Fitting a nanobody to the helices of a sigma factor

A tryptophan sits at the centre of a mostly helical site on our target, an RNA polymerase sigma factor from the Terrabacteria group. Around its broad ring lie other aromatic residues, a pair of glycines and a few charges.

Target sequence: MGEEQPGSPASRDRVRFTTLWDDFGGRVFAYACRHVDHHTAQEVVSETFLVAWRRLPEVPDEALPWLLVVARNTMSNHRRTDRRRDALTEKMARIEQVAGSAPGADITVTDRAEVLAALAALTSTEREALLLTAWDGLSAAEAARVVGCSVPAMHVRLFRARRRMRTEAATESTTSTPLRVVPQPRSIR

Starting nanobody: QVQLQESGGGLVQAGGSLRLSCTTSGRTSGITMLSWFRQAPGEEREFVGAIMVKFGPTYYADSVKGRFTISRDNAKNTFYLQMNSLKTEDTAVYYCAAAKLSSFDFSPDVVDYWGQGTQVTVSS

Predicted starting complex, target first:
């Protein structure tokens, strides 16, 4: 059995692809789980990385936004399939179990429940904008590309999401619970 | 330094089912893809299917898609090939395989470790 020569074009492609898979496979899966069931999310990951392999020279150094665009397009193709959509809370719990490494999200159980409740109060558009920037670590421009909106529209969505989160926190404070800080530093863009 | 051991081969009637097992041992850190290949007499080894070690997505050759299923049991360091609706054309020696690098190039040349093979015979 012949071994592939180190440094050959084929070897470099496999190394690059393996690195993309190791770095981003779980993050693409967590993204898909926010939108489709577990079985469909595995299919989305498979199809996304097949596209990445076929178009490997086109995958940029900052690969995650590109991969998430492919995953969104793949999920659009699946929306005609008869699928059940899970409640947001159940999806978030599933995401935490699988991903384990949401960027900078080191929160307690109490803080988690309050964060999930506040996120459930947002529109789906506002919520996705906030999660892409705060959880996936994307800039507003990168998040705009993933959802297919303009950068100014993304800034409006983020402004509304943050304002609504503050209003929800203020309503909770009126009922005697201190405000909880939403993880804003990852979404300053 | 990775050892692969297949089991579960045998004789089965066409239309029947069989499950192959592959137990992995040794220094398995760094393996990214586990796969099944098969070889009929006088033919080259042919890709059957693969599973990515992380998160478990699977891929199949067109000739077996819908009939064969790969799964893993991490606690037992074992992965499986469930073969349903078997045809006489599925008669072959089946090999489990492991690769350090993942790709959608399923050539035998990219395999780093092979099992010894197990015979599957499908009678009409």
């Amino acid at each position: 059995m012949g071994e592939e020569q180190p440094g050959s074009p084929a070897s470099r492609d496999r190394v690059r692809f393996t690195t993309l898979w190791d770095d981003f496979g779980g993050r693409v899966f967590a993204y898909a789980c926010r939108h489709v069931d577990h079985h469909t999310a595995q299919e989305v990951v498979s199809e996304t990385f097949l596209v990445a392999w076929r178009r490997l020279p086109e995958v940029p150094d900052e690969a995650l936004p590109w991969l998430l665009v492919v995953a969104r397009n793949t999920m659009s193709n699946h929306r005609r399939t008869d699928r059940r959509r899970d409640a947001l809370t159940e999806k978030m719990a599933r995401i935490e179990q699988v991903a384990g490494s949401a960027p900078g999200a080191d929160i307690t159980v109490t803080d988690r429940a309050e964060v999930l409740a506040a996120l459930a109060a947002l529109t789906s558009t506002e919520r996705e904008a906030l999660l892409l920037t705060a959880w996936d670590g994307l800039s507003a421009a990168e998040a705009a590309r993933v959802v297919g909106c303009s950068v100014p529209a993304m800034h409006v969505r983020l402004f509304r999401a943050r304002r609504r989160m503050r209003t929800e926190a203020a309503t909770e404070s009126t009922t005697s619970t201190p405000l909880r800080v939403v993880p804003q530093p990852r979404s300053i863009r | 330094q990775v050892q692969l051991q297949e089991s579960g081969g045998g004789l089965v009637q066409a239309g029947g089912s069989l499950r192959l097992s592959c137990t992995t041992s040794g220094r398995t850190s760094g393996i990214t893809m586990l796969s099944w290949f098969r070889q009929a007499p006088g033919e080259e080894r042919e890709f059957v299917g693969a599973i990515m070690v992380k998160f478990g997505p699977t891929y199949y050759a067109d000739s077996v898609k819908g009939r064969f299923t790969i799964s893993r049991d991490n606690a037992k360091n074992t992965f499986y090939l469930q073969m349903n609706s078997l045809k006489t054309e599925d008669t072959a020696v089946y090999y489990c395989a492991a690769a350090k690098l993942s790709s959608f190039d399923f050539s035998p040349d990219v395999v780093d470790y092979w099992g010894q093979g197990t015979q599957v015979t499908v009678s009409s």

Residues are numbered sequentially along each chain, without an antibody numbering scheme. Every structure and binding outcome here comes from computation rather than experiment.

That tryptophan is the target's Trp21. The binder's CDR2 loop gathers around it, while CDR3 reaches target Arg14, Phe17 and Trp53. Each variant is built on and compared with the baseline, the best design so far.

How does F55M + V110A alter the way the binder recognises the target? Prediction: recognition improves. In CDR2, Phe55 lies against target Gly25 and Gly26. Met55 also reaches Phe29 and Val45, perhaps because a flexible chain follows this surface better than a ring. In CDR3, Ala110 keeps valine's contact with target Arg14. Neither replacement is tested alone, and both enter the baseline.

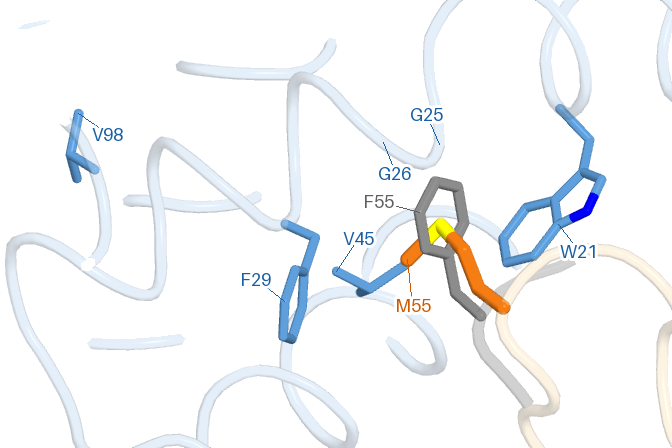
F55M near target Gly25, Gly26, Phe29 and Val45, with the old side chain gray, the new one orange and target residues blue. These views use one predicted model apiece and draw its polar contacts as dashes; a bond that most other predictions lack is treated as absent in the text.

With L101V + S103F, does the binder become more or less sticky? Prediction: far less sticky. In the baseline's CDR3, Leu101 covers target Arg14, Val15 and Thr18, and Ser103 sits against Arg14 and Trp53. The variant has no reliable placement, so crowding by the new ring is only a guess.

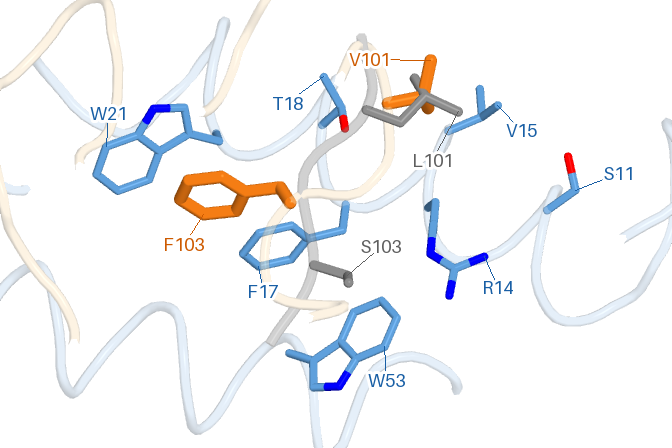
L101V + S103F overlaid on the baseline pose, near target Arg14, Val15, Thr18 and Trp53.

How would Y59L + F104L change the binder's engagement with the target? Prediction: it weakens greatly. Binder Tyr59 in CDR2 rests on target Ser46, while Phe104 in CDR3 meets a hydrophobic cluster of target Phe17, Phe49, Leu50 and Trp53. With both rings gone, no convincing complex emerges, and either loss could be responsible.

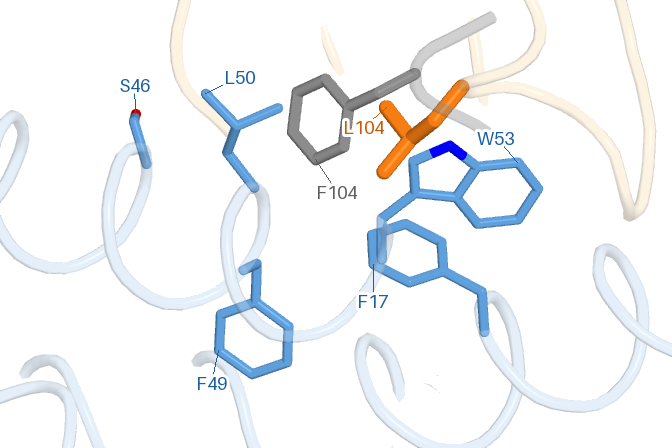
F104L overlaid on the baseline pose, among target Phe17, Phe49, Leu50 and Trp53.

How does M52L alter recognition? Prediction: it worsens sharply. Met52 in CDR2 touches target Phe17 and Trp21, but with leucine the binder's position becomes uncertain. Both side chains are hydrophobic, so shape probably matters: an unbranched chain may fit these rings where a branched one cannot.

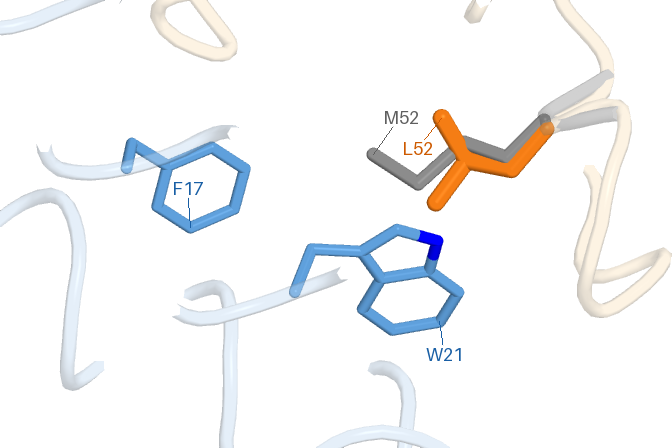
M52L overlaid on the baseline pose, beside target Phe17 and Trp21.

Does M52Y + Y59L + L101S make the binder more or less sticky? Prediction: much less sticky. These replacements alter the binder's partners for target Trp21, Ser46 and Val15, respectively. No dependable structure results, and their effects cannot be separated.

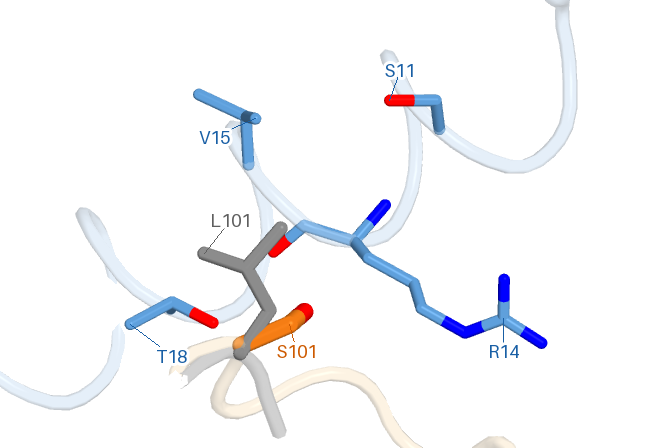
L101S overlaid on the baseline pose, near target Arg14, Val15 and Thr18.

How would S103L change engagement? Prediction: it weakens greatly. This replacement alone leaves the binder without a clear docking position. Together with the earlier phenylalanine variant, it suggests that serine's spot against target Arg14 and Trp53 has little spare room.

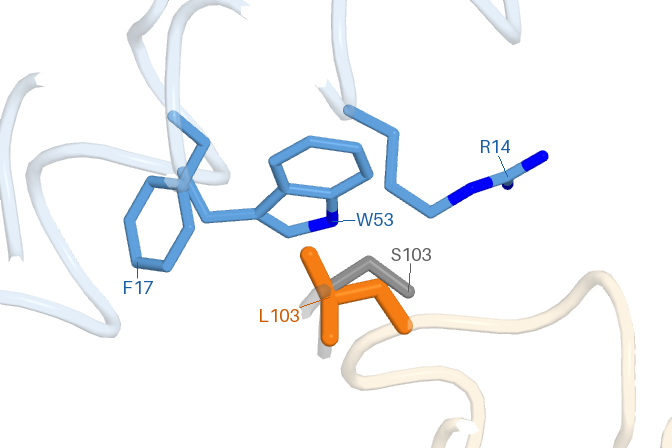
S103L beside target Arg14, Phe17 and Trp53.

What does M52L + M55L + F104Y do to recognition? Prediction: it worsens sharply. The binder changes at the target's Trp21, glycine pair and hydrophobic cluster, and finds no trustworthy fit. M52L is damaging by itself, so we learn little about the other two replacements.

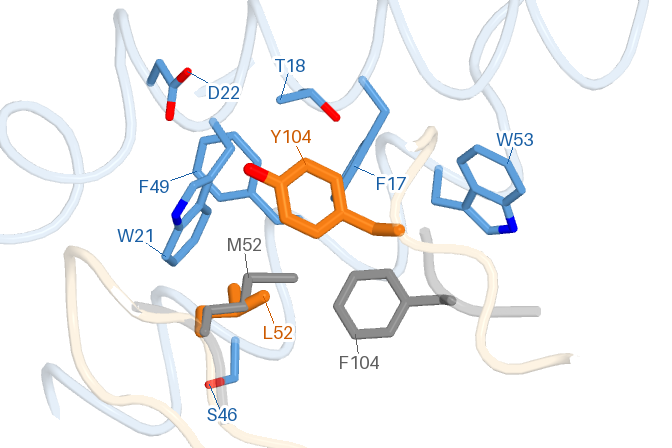
M52L + F104Y overlaid on the baseline pose, near target Phe17, Trp21, Phe49 and Trp53.

With T32R, does the binder become more or less sticky? Prediction: stickier. Thr32 in CDR1 touches target Thr18. Arginine keeps that contact and adds a salt bridge to target Asp22, a likely source of the gain. Binder Ser102 also picks up target Trp21. T32R joins the baseline.

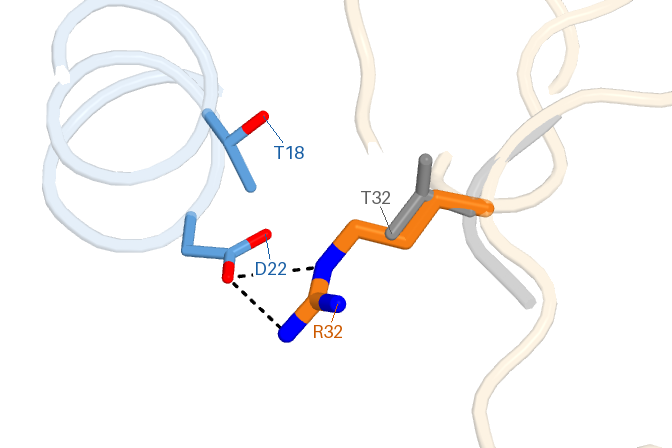
T32R beside target Thr18 and Asp22.

How would L101F + S102P change engagement? Prediction: it stays about the same. Binder Phe101 keeps leucine's contacts and adds a backbone hydrogen bond to target Arg14. Pro102, which has no backbone NH, loses serine's hydrogen bond to target Thr18 and only grazes the surface. CDR2 contacts also shift, and gains may offset losses. The baseline stays.

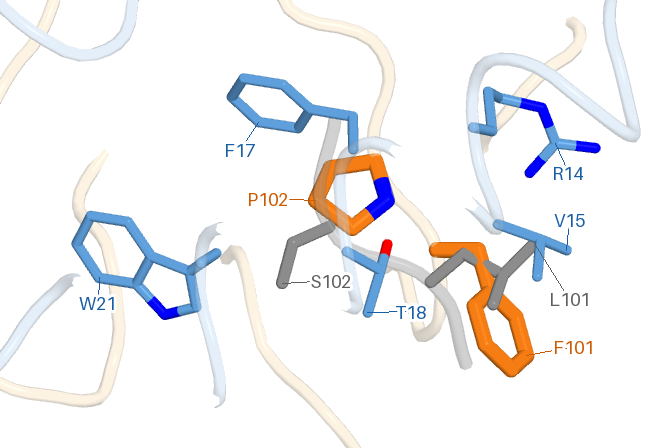
L101F + S102P near target Arg14, Phe17, Thr18 and Trp21.

How does P57R + L101K alter recognition? Prediction: it becomes far worse. Binder Pro57 lies on target Trp21, and Leu101 lies beside target Arg14. Positive charges may suit neither spot, though the modelled complex is too uncertain to show why.

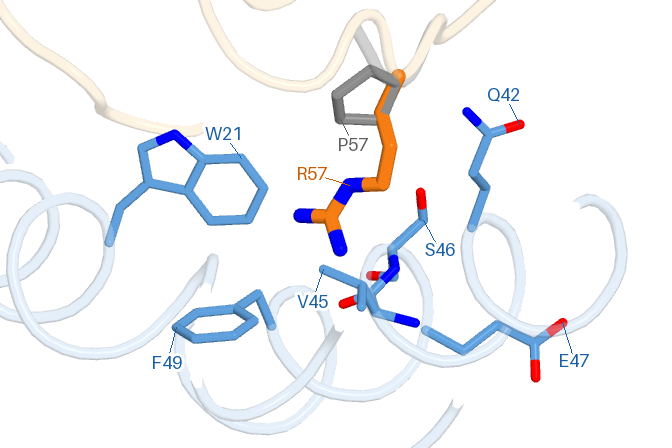
P57R overlaid on the baseline pose, near target Trp21, Val45 and Ser46.

Is the binder more or less sticky with R32F + L101K + F104G? Prediction: far less sticky. The variant removes the charge that pairs with target Asp22, puts lysine near target Arg14 and strips away the side chain facing the hydrophobic cluster. Any of these could hurt, and no reliable arrangement emerges.

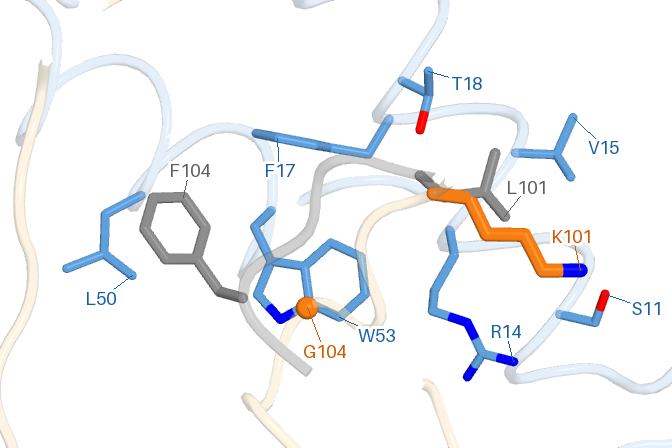
L101K + F104G overlaid on the baseline pose, near target Arg14, Phe17, Leu50 and Trp53.

How would S103R change engagement? Prediction: it weakens greatly, leaving the binder's placement unresolved. Target Arg14 may repel the new arginine, but the uncharged leucine and phenylalanine variants also fare badly, making size the simpler explanation.

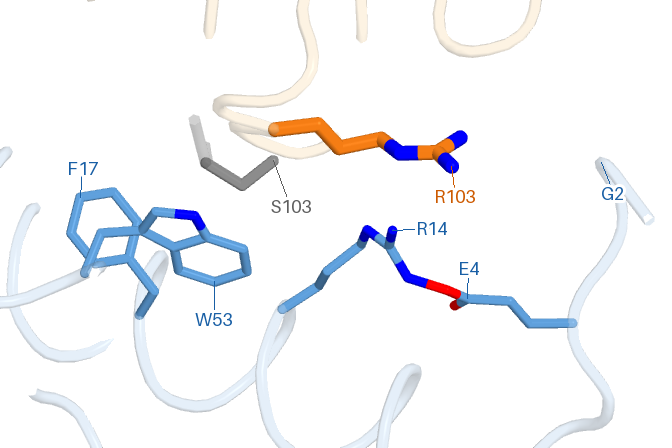
S103R near target Glu4, Arg14, Phe17 and Trp53.

How does S102I + F104L + A110E alter recognition? Prediction: it improves. Binder Ile102 keeps serine's contacts with target Phe17 and Trp21 and its backbone hydrogen bond to Thr18, and now presses against Thr18 too. Binder Leu104 stays in the hydrophobic cluster but loses target Phe49. Binder Glu110 still touches target Arg14, although it approaches the like charge of Glu4.

All three enter the baseline, with no way to divide the credit. Since F104L is tolerated here, the earlier Y59L + F104L result may reflect the lost tyrosine, or leucine may need its new neighbours.

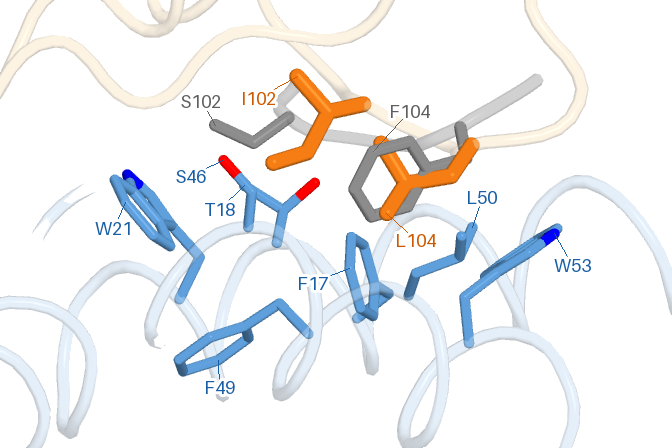
S102I + F104L among target Phe17, Thr18, Trp21, Leu50 and Trp53.

Does I102F make the binder more or less sticky? Prediction: about equally sticky. Like isoleucine, phenylalanine touches target Phe17, Thr18 and Trp21 and keeps the backbone hydrogen bond. The ring seems to fit without adding much, so the baseline keeps isoleucine.

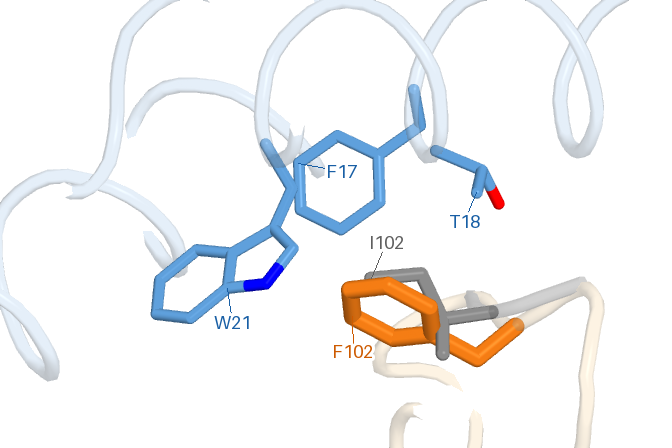
I102F beside target Phe17, Thr18 and Trp21.

How would D112R change engagement? Prediction: it is essentially unchanged. Neither side chain at this CDR3 position makes lasting contact with the target, which may be why reversing the charge matters so little. The replacement is not kept.

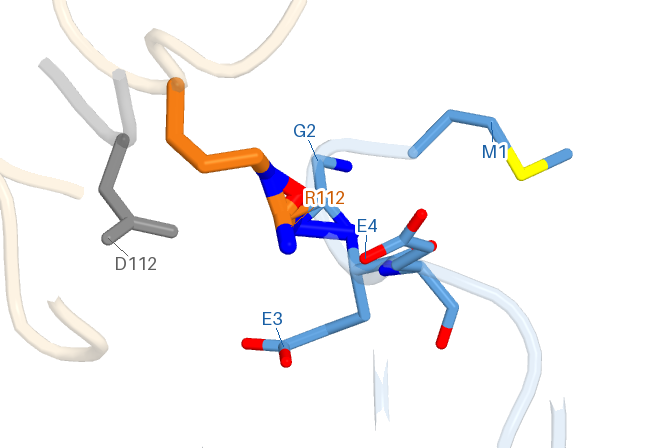
D112R with target Met1, Gly2, Glu3 and Glu4.

What does L104I + D105I do to recognition? Prediction: it worsens. Binder Ile104 touches the same residues as leucine, while Ile105 stays against target Trp53 but loses aspartate's hydrogen bond to it. That loss is a plausible cause, though the different branching at 104 could also contribute.

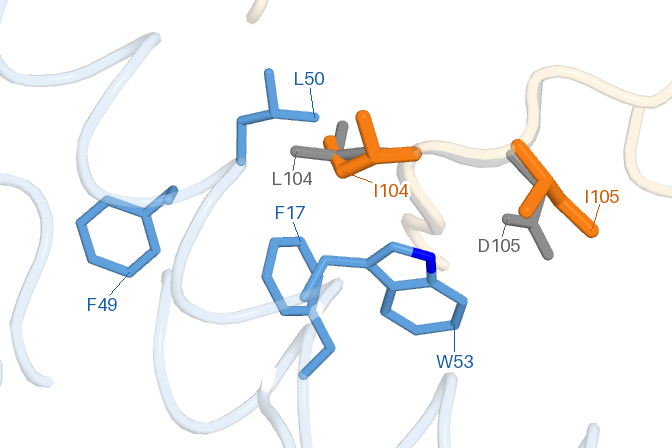
L104I + D105I near target Phe17, Phe49, Leu50 and Trp53.

With I102N, does the binder become more or less sticky? Prediction: less sticky. Asparagine retains the contact with target Phe17 and the backbone hydrogen bond, but no longer nestles against Thr18 or Trp21. A polar amide seems to suit this patch less well than isoleucine or phenylalanine.

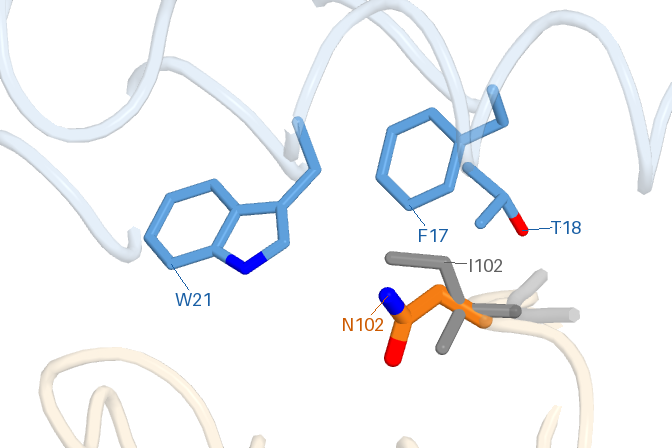
I102N beside target Phe17, Thr18 and Trp21.

The best design overall carries T32R + F55M + S102I + F104L + V110E relative to the start. Its predicted binding is far better, and its interface is modelled with moderate confidence.

Final nanobody: QVQLQESGGGLVQAGGSLRLSCTTSGRTSGIRMLSWFRQAPGEEREFVGAIMVKMGPTYYADSVKGRFTISRDNAKNTFYLQMNSLKTEDTAVYYCAAAKLISLDFSPDEVDYWGQGTQVTVSS

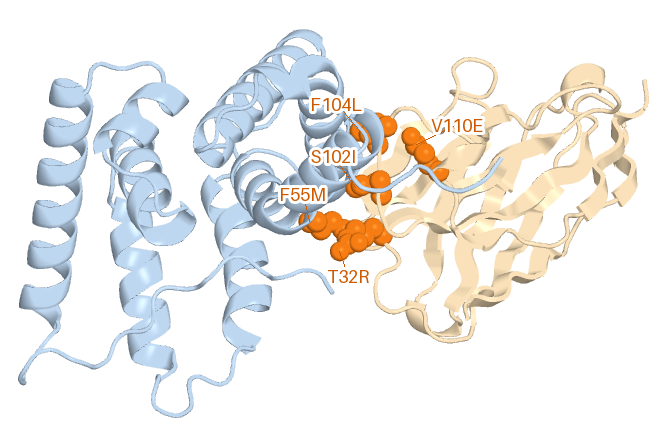
The final complex, with the target pale blue, the binder pale orange and side chains that differ from the start as orange spheres.

What does this target want from a binder? The predictions favor close hydrophobic packing on its Phe17, Trp21 and Trp53, supported by polar contacts. In CDR2, that means flexible methionines at 52 and 55, with Pro57 and Tyr59 retained, although those two are only replaced in combinations. In CDR3, it means nonpolar side chains at 101, 102 and 104, a small serine at 103, and probably a hydrogen bond acceptor such as aspartate at 105. In CDR1, Arg32 pairs with the target's Asp22.

The predictions argue against bulk at binder position 103, leucine at 52 and asparagine at 102. More tentatively, they disfavor lysine at 101 and giving up the tyrosine at 59.